An arginine on one helix of the target, a bacterial HHA-family regulatory protein, met the starting antibody Fv in two ways: it formed a salt bridge with an aspartate and lay against a phenylalanine ring. All structures and outcomes described here were computed predictions, untested by experiment.

Target sequence: MAKTKQEWLYQLRRCSSVNTLEKIIHKNRDSLSNSERESFNSAADHRLAELITGKLYDRIPKEIWKYVR

Starting Fv: VH: QVQLVQSGAEVKKPGASVKVSCKGSGYNFAYYTMHWVRQAPGQRLEWIGEILPRIGTTRYNQKFKGRVTLTVDISASTAYMELSSLRSEDTAVYYCARIGDDEPAILIWGQGTLVTVSS VL: DVVMTQSPLSLPVTPGEPASISCRSSQSLQDSFGYNYLNWYLQKPGQSPQLLIYGASNRASGVPDRFSGSGSGTDFTLKISRVEAEDVGVYYCMQMLEYPRTFGQGTKVEIK

In silico complex, binder last:
Amino acid sequence: MAKTKQEWLYQLRRCSSVNTLEKIIHKNRDSLSNSERESFNSAADHRLAELITGKLYDRIPKEIWKYVR
Amino acid sequence: QVQLVQSGAEVKKPGASVKVSCKGSGYNFAYYTMHWVRQAPGQRLEWIGEILPRIGTTRYNQKFKGRVTLTVDISASTAYMELSSLRSEDTAVYYCARIGDDEPAILIWGQGTLVTVSS
Amino acid sequence: DVVMTQSPLSLPVTPGEPASISCRSSQSLQDSFGYNYLNWYLQKPGQSPQLLIYGASNRASGVPDRFSGSGSGTDFTLKISRVEAEDVGVYYCMQMLEYPRTFGQGTKVEIK
Repeated sequence: MAKTKQEWLYQLRRCSSVNTLEKIIHKNRDSLSNSERESFNSAADHRLAELITGKLYDRIPKEIWKYVR
Repeated sequence: QVQLVQSGAEVKKPGASVKVSCKGSGYNFAYYTMHWVRQAPGQRLEWIGEILPRIGTTRYNQKFKGRVTLTVDISASTAYMELSSLRSEDTAVYYCARIGDDEPAILIWGQGTLVTVSS
Repeated sequence: DVVMTQSPLSLPVTPGEPASISCRSSQSLQDSFGYNYLNWYLQKPGQSPQLLIYGASNRASGVPDRFSGSGSGTDFTLKISRVEAEDVGVYYCMQMLEYPRTFGQGTKVEIK
């Protein structure tokens, strides 16, 4: 069963620094299938937005995405 | 060894400004949010604000907004806190402190910088 | 601002006896996954604060197992099963869910 975005975000929410998040992204990028990678990348982008702005979101506001992309 | 080393004690008059430095070593400076916290004599710890050096994003406690500025010099691995329009009630020990890796908590603290504001 | 209220504010203890410190927040410190953004610090005399507990109940690296944290939502407790002389200092709870980040008033633990 491939993890959903929410299941990945649950795990990534324990990450407290951009350094740790980048390490997790690097570790997982080569081991995931295309469909798993899509959910993981979405969760990773979500968590990065939270770390950059310092605020937790259920859904990242559109204006916040400029910090990630 | 992760370490935060702050600049030395300061004595200032009311209305002046102070700029406290905090040099980080032993970690990738740009990738960890740096917090600033102060403690007036006999009082609780008080959060001032934070900065993520890689992006330069800041958050300030509104109590200090307009008087505090957080900056970084990534090439020097140094964070700065400048507090302007000083008052006697700004007399405190000022700490820089770094976020944890796996802990959503401030983990690594500098030694503190005493700022004394007196006429 | 999220108000953090500690009790007691002063806690004289006899070495070897247990100690318990309460921290209450003015609003829930849980995220949508149930994680509590509540941390405990010890500031020993003349020192910078040090992290004891994060996420309400997780001991930080190097913290003795006589320290334990519990609680959720708005009501949290730090316990020391057997107080030692080195445990004296001021204990603070801190919330990391909302801005501004806020601390409790502190609980001064001292040997009587």

Residues were numbered sequentially along each chain rather than by an antibody scheme. The arginine, target Arg13, faced CDR-L1 of VL, as did its neighbors Leu9, Tyr10 and Arg14. In VH, CDR-H3 and CDR-H1 covered the target from Ser16 to Glu22, while CDR-H2 reached Ile52, Thr53 and Tyr67. Each mutant was compared with its parent, the best design up to that point.

## Mutant 1: VL S32M

When VL S32M was modeled, the complex was greatly destabilized. Ser32 in CDR-L1 had only grazed target Arg13 and Asp58, yet with methionine the Fv could not be placed reliably. The longer, nonpolar side chain may have fitted poorly beside these charged residues, although such faint contacts did not establish a cause.

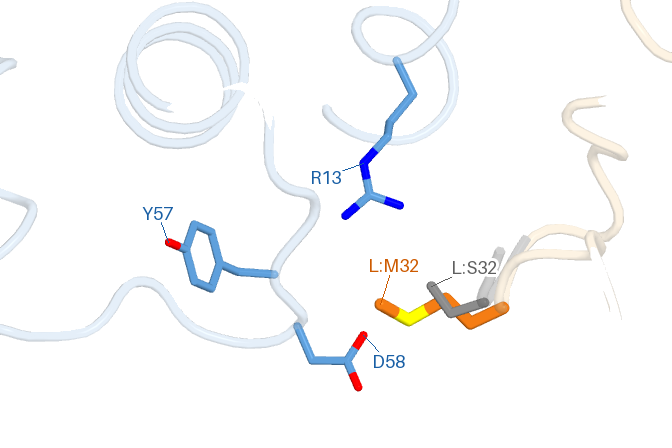
VL S32M overlaid on the parent's pose, with the old side chain gray, the new one orange, and target Arg13, Tyr57 and Asp58 blue. In every panel, a dashed line is a polar contact in that particular model; the description keeps to bonds found in a majority of the models.

## Mutant 2: VH T33S

VH T33S yielded a far looser predicted binder. Thr33 in CDR-H1 had made only glancing contact with target Leu51, but removing its methyl group left no dependable binding mode. That contact hardly explained the loss; the branched side chain possibly helped to hold the loop in shape.

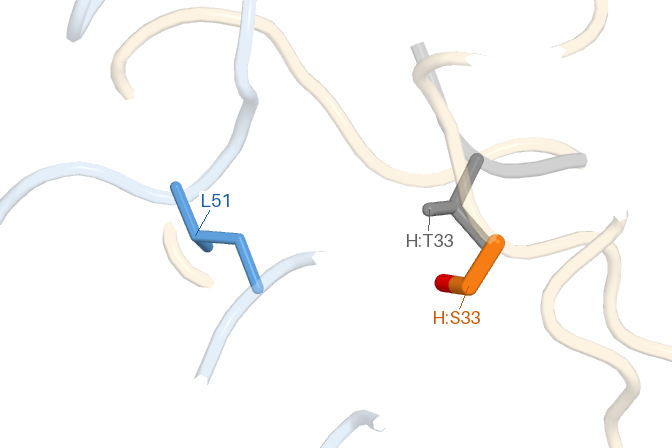
VH T33S beside target Leu51.

## Mutant 3: VH T57F

Predicted binding after VH T57F was far better than that of the parent. Thr57 in CDR-H2 had hydrogen-bonded to the backbone of target Ile52 and rested against Tyr67. Phenylalanine gave up the bond but spread across Ile52, Thr53 and Tyr67, and elsewhere VL Asp31 gained contact with target Leu56. Covering this largely nonpolar patch with a ring was apparently worth more than the hydrogen bond. This mutant became the parent.

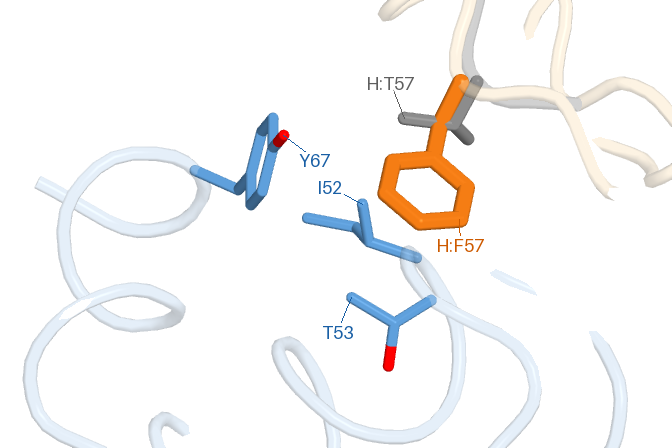
VH T57F with target Ile52, Thr53 and Tyr67.

## Mutant 4: VH Y32S/R59H

VH Y32S/R59H was tried, and modeled binding dropped sharply. VH Tyr32 had lain against target Ser17 and Asn19, hydrogen-bonding to the latter, while VH Arg59 had bonded to the backbone of target Thr53. The mutant had no convincing docked position. Both replacements were shorter and may have fallen out of reach of their partners, but their effects could not be separated.

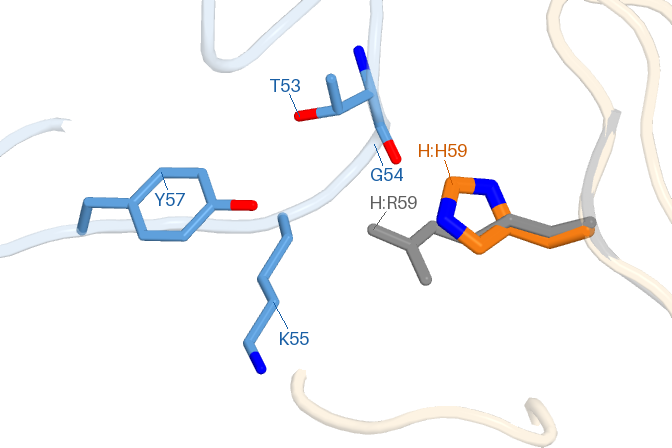
VH R59H overlaid on the parent's pose, near target Thr53, Gly54, Lys55 and Tyr57.

## Mutant 5: VH Y31K

On this prediction, VH Y31K made binding much weaker. Tyr31 in CDR-H1 had formed main-chain hydrogen bonds with target Val18 and Asn19 and nestled against both, as well as Glu22. Lysine could in principle have kept those bonds and paired with the glutamate, but no trustworthy complex emerged. The broad ring probably supplied a fit that a flexible, charged chain could not.

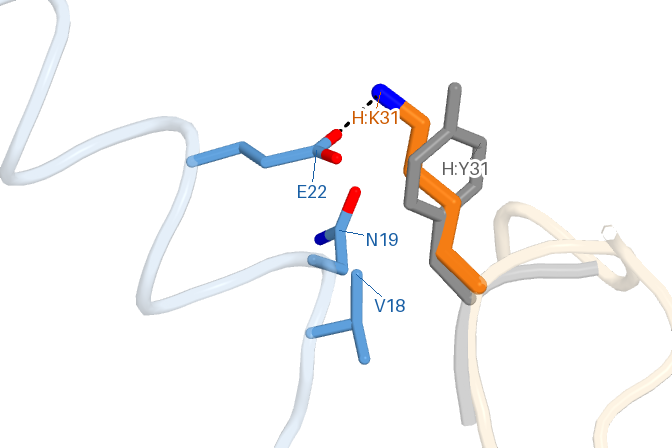
VH Y31K with target Val18, Asn19 and Glu22.

## Mutant 6: VH P104A

Modeling VH P104A gave a strongly destabilized complex. Proline and alanine alike merely brushed target Ser16, and VH Gly100, Asp101 and Asp102 even gained hydrogen bonds from their backbones to that serine. The contacts therefore did not account for the result. Because proline restricts backbone rotation, its removal may have made CDR-H3 more costly to order.

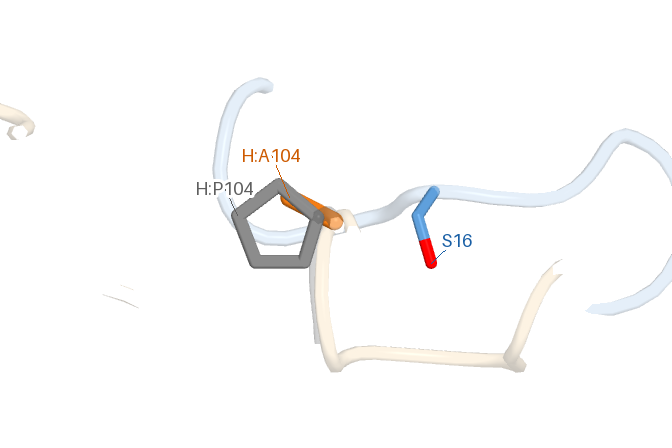
VH P104A beside target Ser16.

## Mutant 7: VH F57M/I99S

Applied to the parent, VH F57M/I99S yielded a much looser binder in the model. VH Phe57 had covered target Ile52, Thr53 and Tyr67, and VH Ile99 in CDR-H3 had leaned on target Ser16. With both replaced, the placement of the Fv became uncertain. Loss of the rigid ring, of the isoleucine's bulk, or of both could have been responsible.

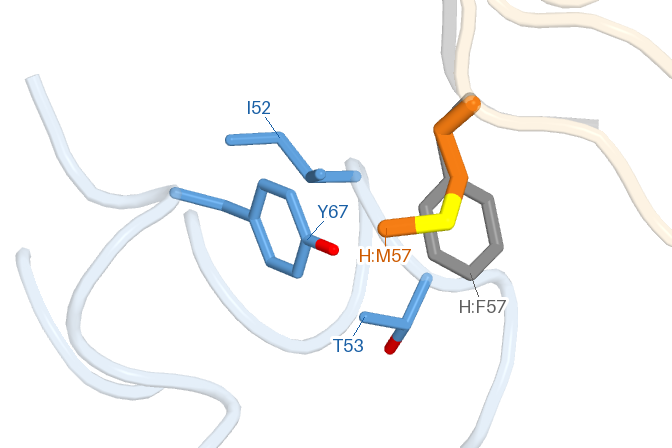
VH F57M with target Ile52, Thr53 and Tyr67.

## Mutant 8: VL F33E

Computed binding after VL F33E was far worse than that of the parent. Phe33 in CDR-L1 had sat against target Leu9, Tyr10 and Arg13, whereas the glutamate mutant found no reliable fit. A nearby arginine can make an acid look attractive, but its stem also offers hydrocarbon surface. Together with the leucine and tyrosine, it seemed to favor a ring over a complementary charge.

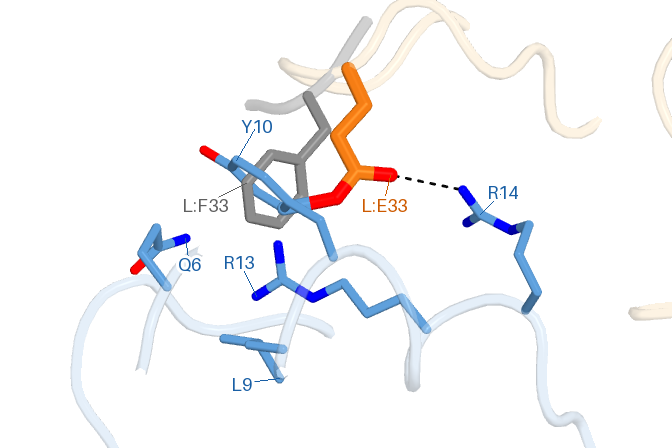
VL F33E with target Gln6, Leu9, Tyr10, Arg13 and Arg14.

## Mutant 9: VH Y32N

With VH Y32N, binding fell steeply according to the model. Tyrosine had provided both packing against target Ser17 and Asn19 and a hydrogen bond to Asn19. Asparagine retained hydrogen-bonding groups, yet no well-defined complex resulted. This single mutation suggested that the ring's size and reach mattered, consistent with the earlier double mutant containing Y32S.

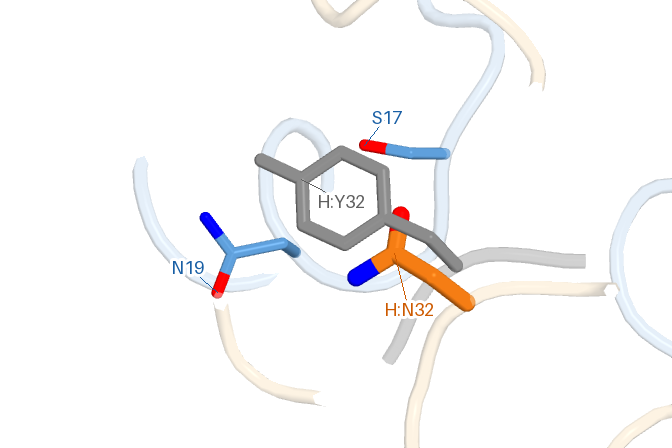
VH Y32N overlaid on the parent's pose, beside target Ser17 and Asn19.

## Mutant 10: VH R54L

VH R54L was predicted to make binding little different. Arg54 in CDR-H2 had skirted target Val18, Glu22 and Leu48, and leucine kept only a light touch on Val18. In this parent, the positive charge apparently contributed little. The mutation was not carried forward.

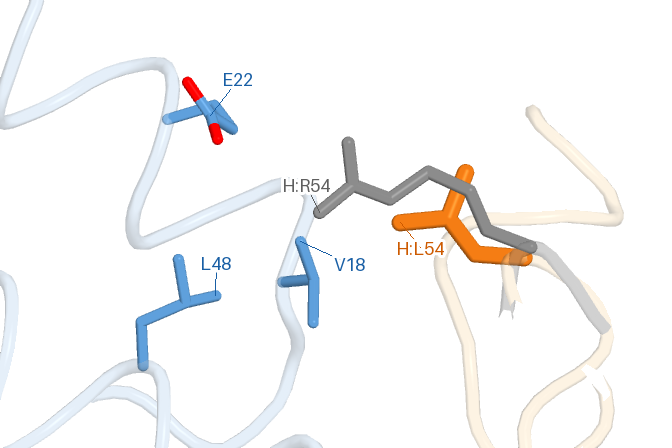
VH R54L with target Val18, Glu22 and Leu48.

## Mutant 11: VH R59S/VL F33A

When VH R59S/VL F33A was modeled, the complex was severely destabilized. The pair removed the arginine that bonded to the backbone of target Thr53 and the ring that covered target Leu9, Tyr10 and Arg13. No credible bound arrangement remained. The result agreed with a need for the VL ring, but it could not be assigned to either mutation alone.

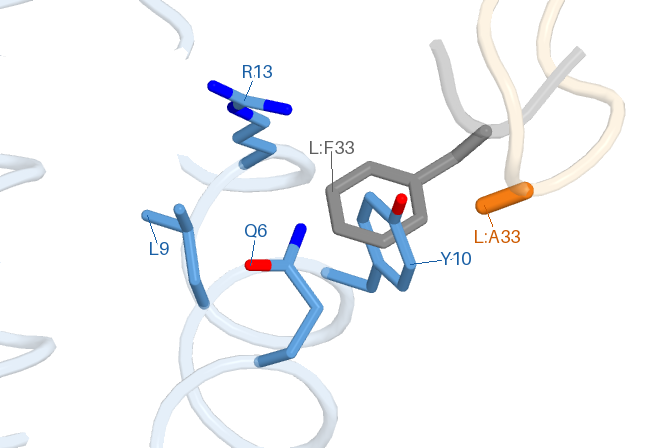
VL F33A with target Gln6, Leu9, Tyr10 and Arg13.

## Mutant 12: VH D102T

VH D102T yielded a tighter predicted binder. Asp102 in CDR-H3 had lightly touched target Arg14 and Ser16; threonine did likewise and also just reached Thr20. So small a change in contacts left the gain largely unexplained. Threonine may have steadied the loop or eased repulsion between it and the flanking acids, VH Asp101 and Glu103. The mutation joined VH T57F in the new parent.

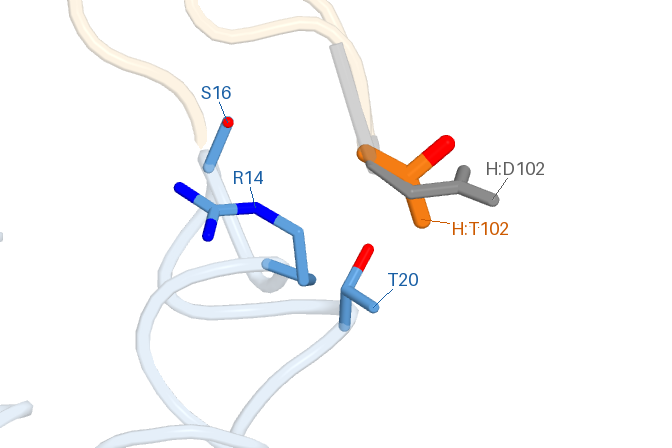
VH D102T with target Arg14, Ser16 and Thr20.

## Mutant 13: VH Y31K in the new parent

Predicted binding after VH Y31K was again far worse than that of the parent. Tyrosine had kept its main-chain bonds to target Val18 and Asn19 and its packing against them and Glu22, and lysine once more left the binding mode unresolved. The change in CDR-H3 evidently had not made up for losing this CDR-H1 ring.

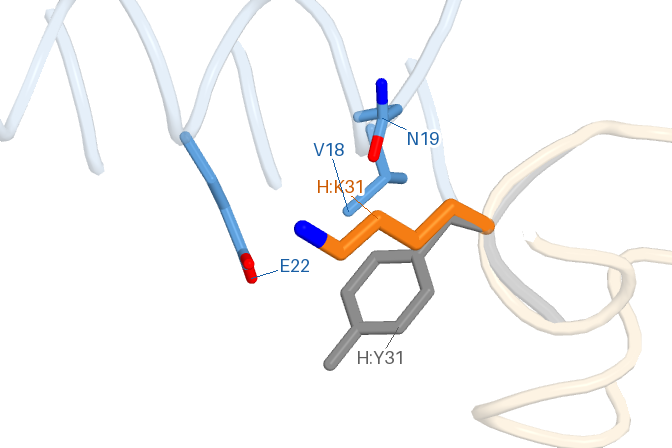
VH Y31K overlaid on the parent's pose, with target Val18, Asn19 and Glu22.

## Mutant 14: VH I55V/VL Y99T

VH I55V/VL Y99T was tried, and modeled binding rose. In CDR-H2, valine preserved the isoleucine's contact with target Ile52 and added one with Tyr67. In CDR-L3, Tyr99 had hydrogen-bonded to the backbone of target Thr53 and Gly54 and pressed against Gly54 and Lys55, whereas threonine scarcely reached Gly54.

Better packing by the valine may have outweighed those losses, or removal of the bulky tyrosine may have let the Fv settle more comfortably. Neither mutation was tested alone, and both were carried forward.

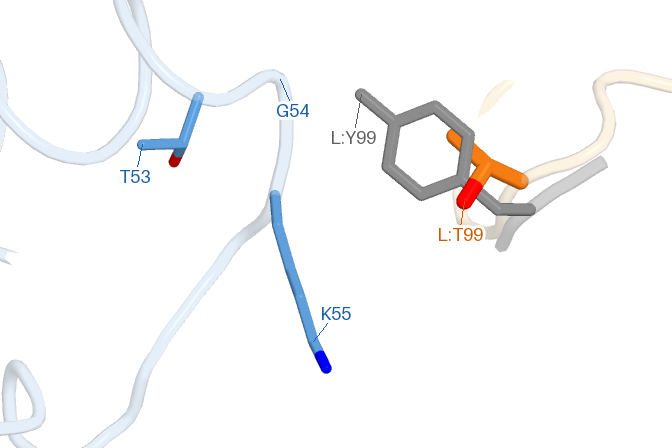
VL Y99T with target Thr53, Gly54 and Lys55.

## Mutant 15: VL Y37V

By this prediction, VL Y37V made binding weaker. Tyr37 in CDR-L1 had hydrogen-bonded to target Arg14 and lain against Leu56, while valine, probably too short, made no lasting contact. A new hydrogen bond between VL Ser32 and target Arg13 apparently did not compensate, and the tyrosine was retained.

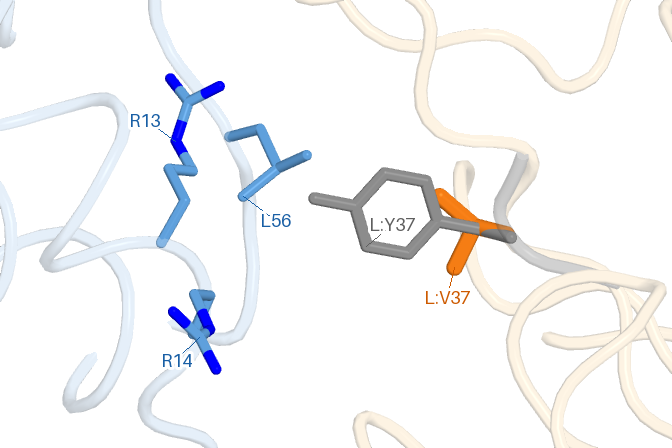
VL Y37V with target Arg13, Arg14 and Leu56.

## Mutant 16: VL F33Y

When VL F33Y was modeled, the stability of the complex was essentially unaffected. Tyrosine preserved the packing against target Leu9, Tyr10 and Arg13 and added hydrogen bonds to the side chain and backbone of Gln6. These bonds may simply have replaced ones made with water. Set beside F33E, the result pointed to the ring as the useful feature. The parent kept phenylalanine.

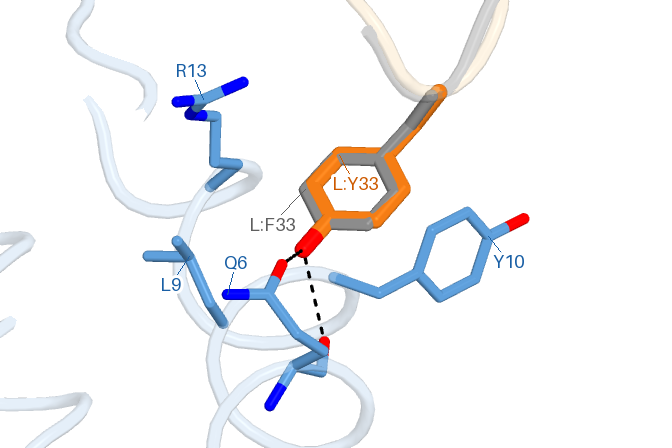
VL F33Y with target Gln6, Leu9, Tyr10 and Arg13.

## The resulting design

The best design carried VH I55V/T57F/D102T and VL Y99T. It was predicted to bind far better than the starting Fv, through a confidently modeled interface.

Final Fv: VH: QVQLVQSGAEVKKPGASVKVSCKGSGYNFAYYTMHWVRQAPGQRLEWIGEILPRVGFTRYNQKFKGRVTLTVDISASTAYMELSSLRSEDTAVYYCARIGDTEPAILIWGQGTLVTVSS VL: DVVMTQSPLSLPVTPGEPASISCRSSQSLQDSFGYNYLNWYLQKPGQSPQLLIYGASNRASGVPDRFSGSGSGTDFTLKISRVEAEDVGVYYCMQMLETPRTFGQGTKVEIK

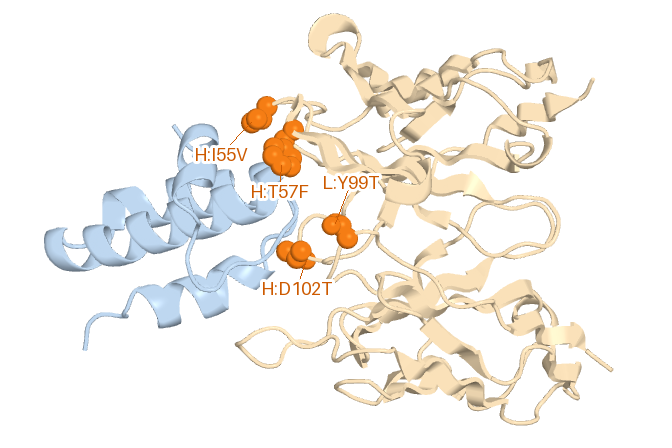
The whole final complex, with the target pale blue, the Fv pale orange, and side chains that differ from the start as orange spheres.

The predictions favored aromatic side chains on three patches of the target: VH Phe57 over Ile52, Thr53 and Tyr67; VH Tyr31 and Tyr32 around Asn19; and phenylalanine or tyrosine at VL position 33 over Leu9, Tyr10 and Arg13. They also favored VL Tyr37, which spanned target Arg14 and Leu56, threonine over aspartate at VH position 102, and the smaller VH Val55 and VL Thr99 as a pair.

Polar contacts completed the modeled interface, although their individual worth was less certain. VL Asp31 paired with target Arg13, VH Asp101 bonded to target Ser16, Ser17 and Thr20, and VH Arg59 and VL Arg101 held the target backbone at Thr53 and Gly54. VH Arg54 formed a salt bridge with target Glu22, though leucine had served about as well in an earlier parent.

The predictions argued against trading the rings at VH positions 31 and 32 or VL position 33 for small polar or charged groups, even beside an opposite charge. They also favored keeping VL Ser32, VH Thr33 and VH Pro104, compact residues that hardly met the target but whose tested replacements were very costly.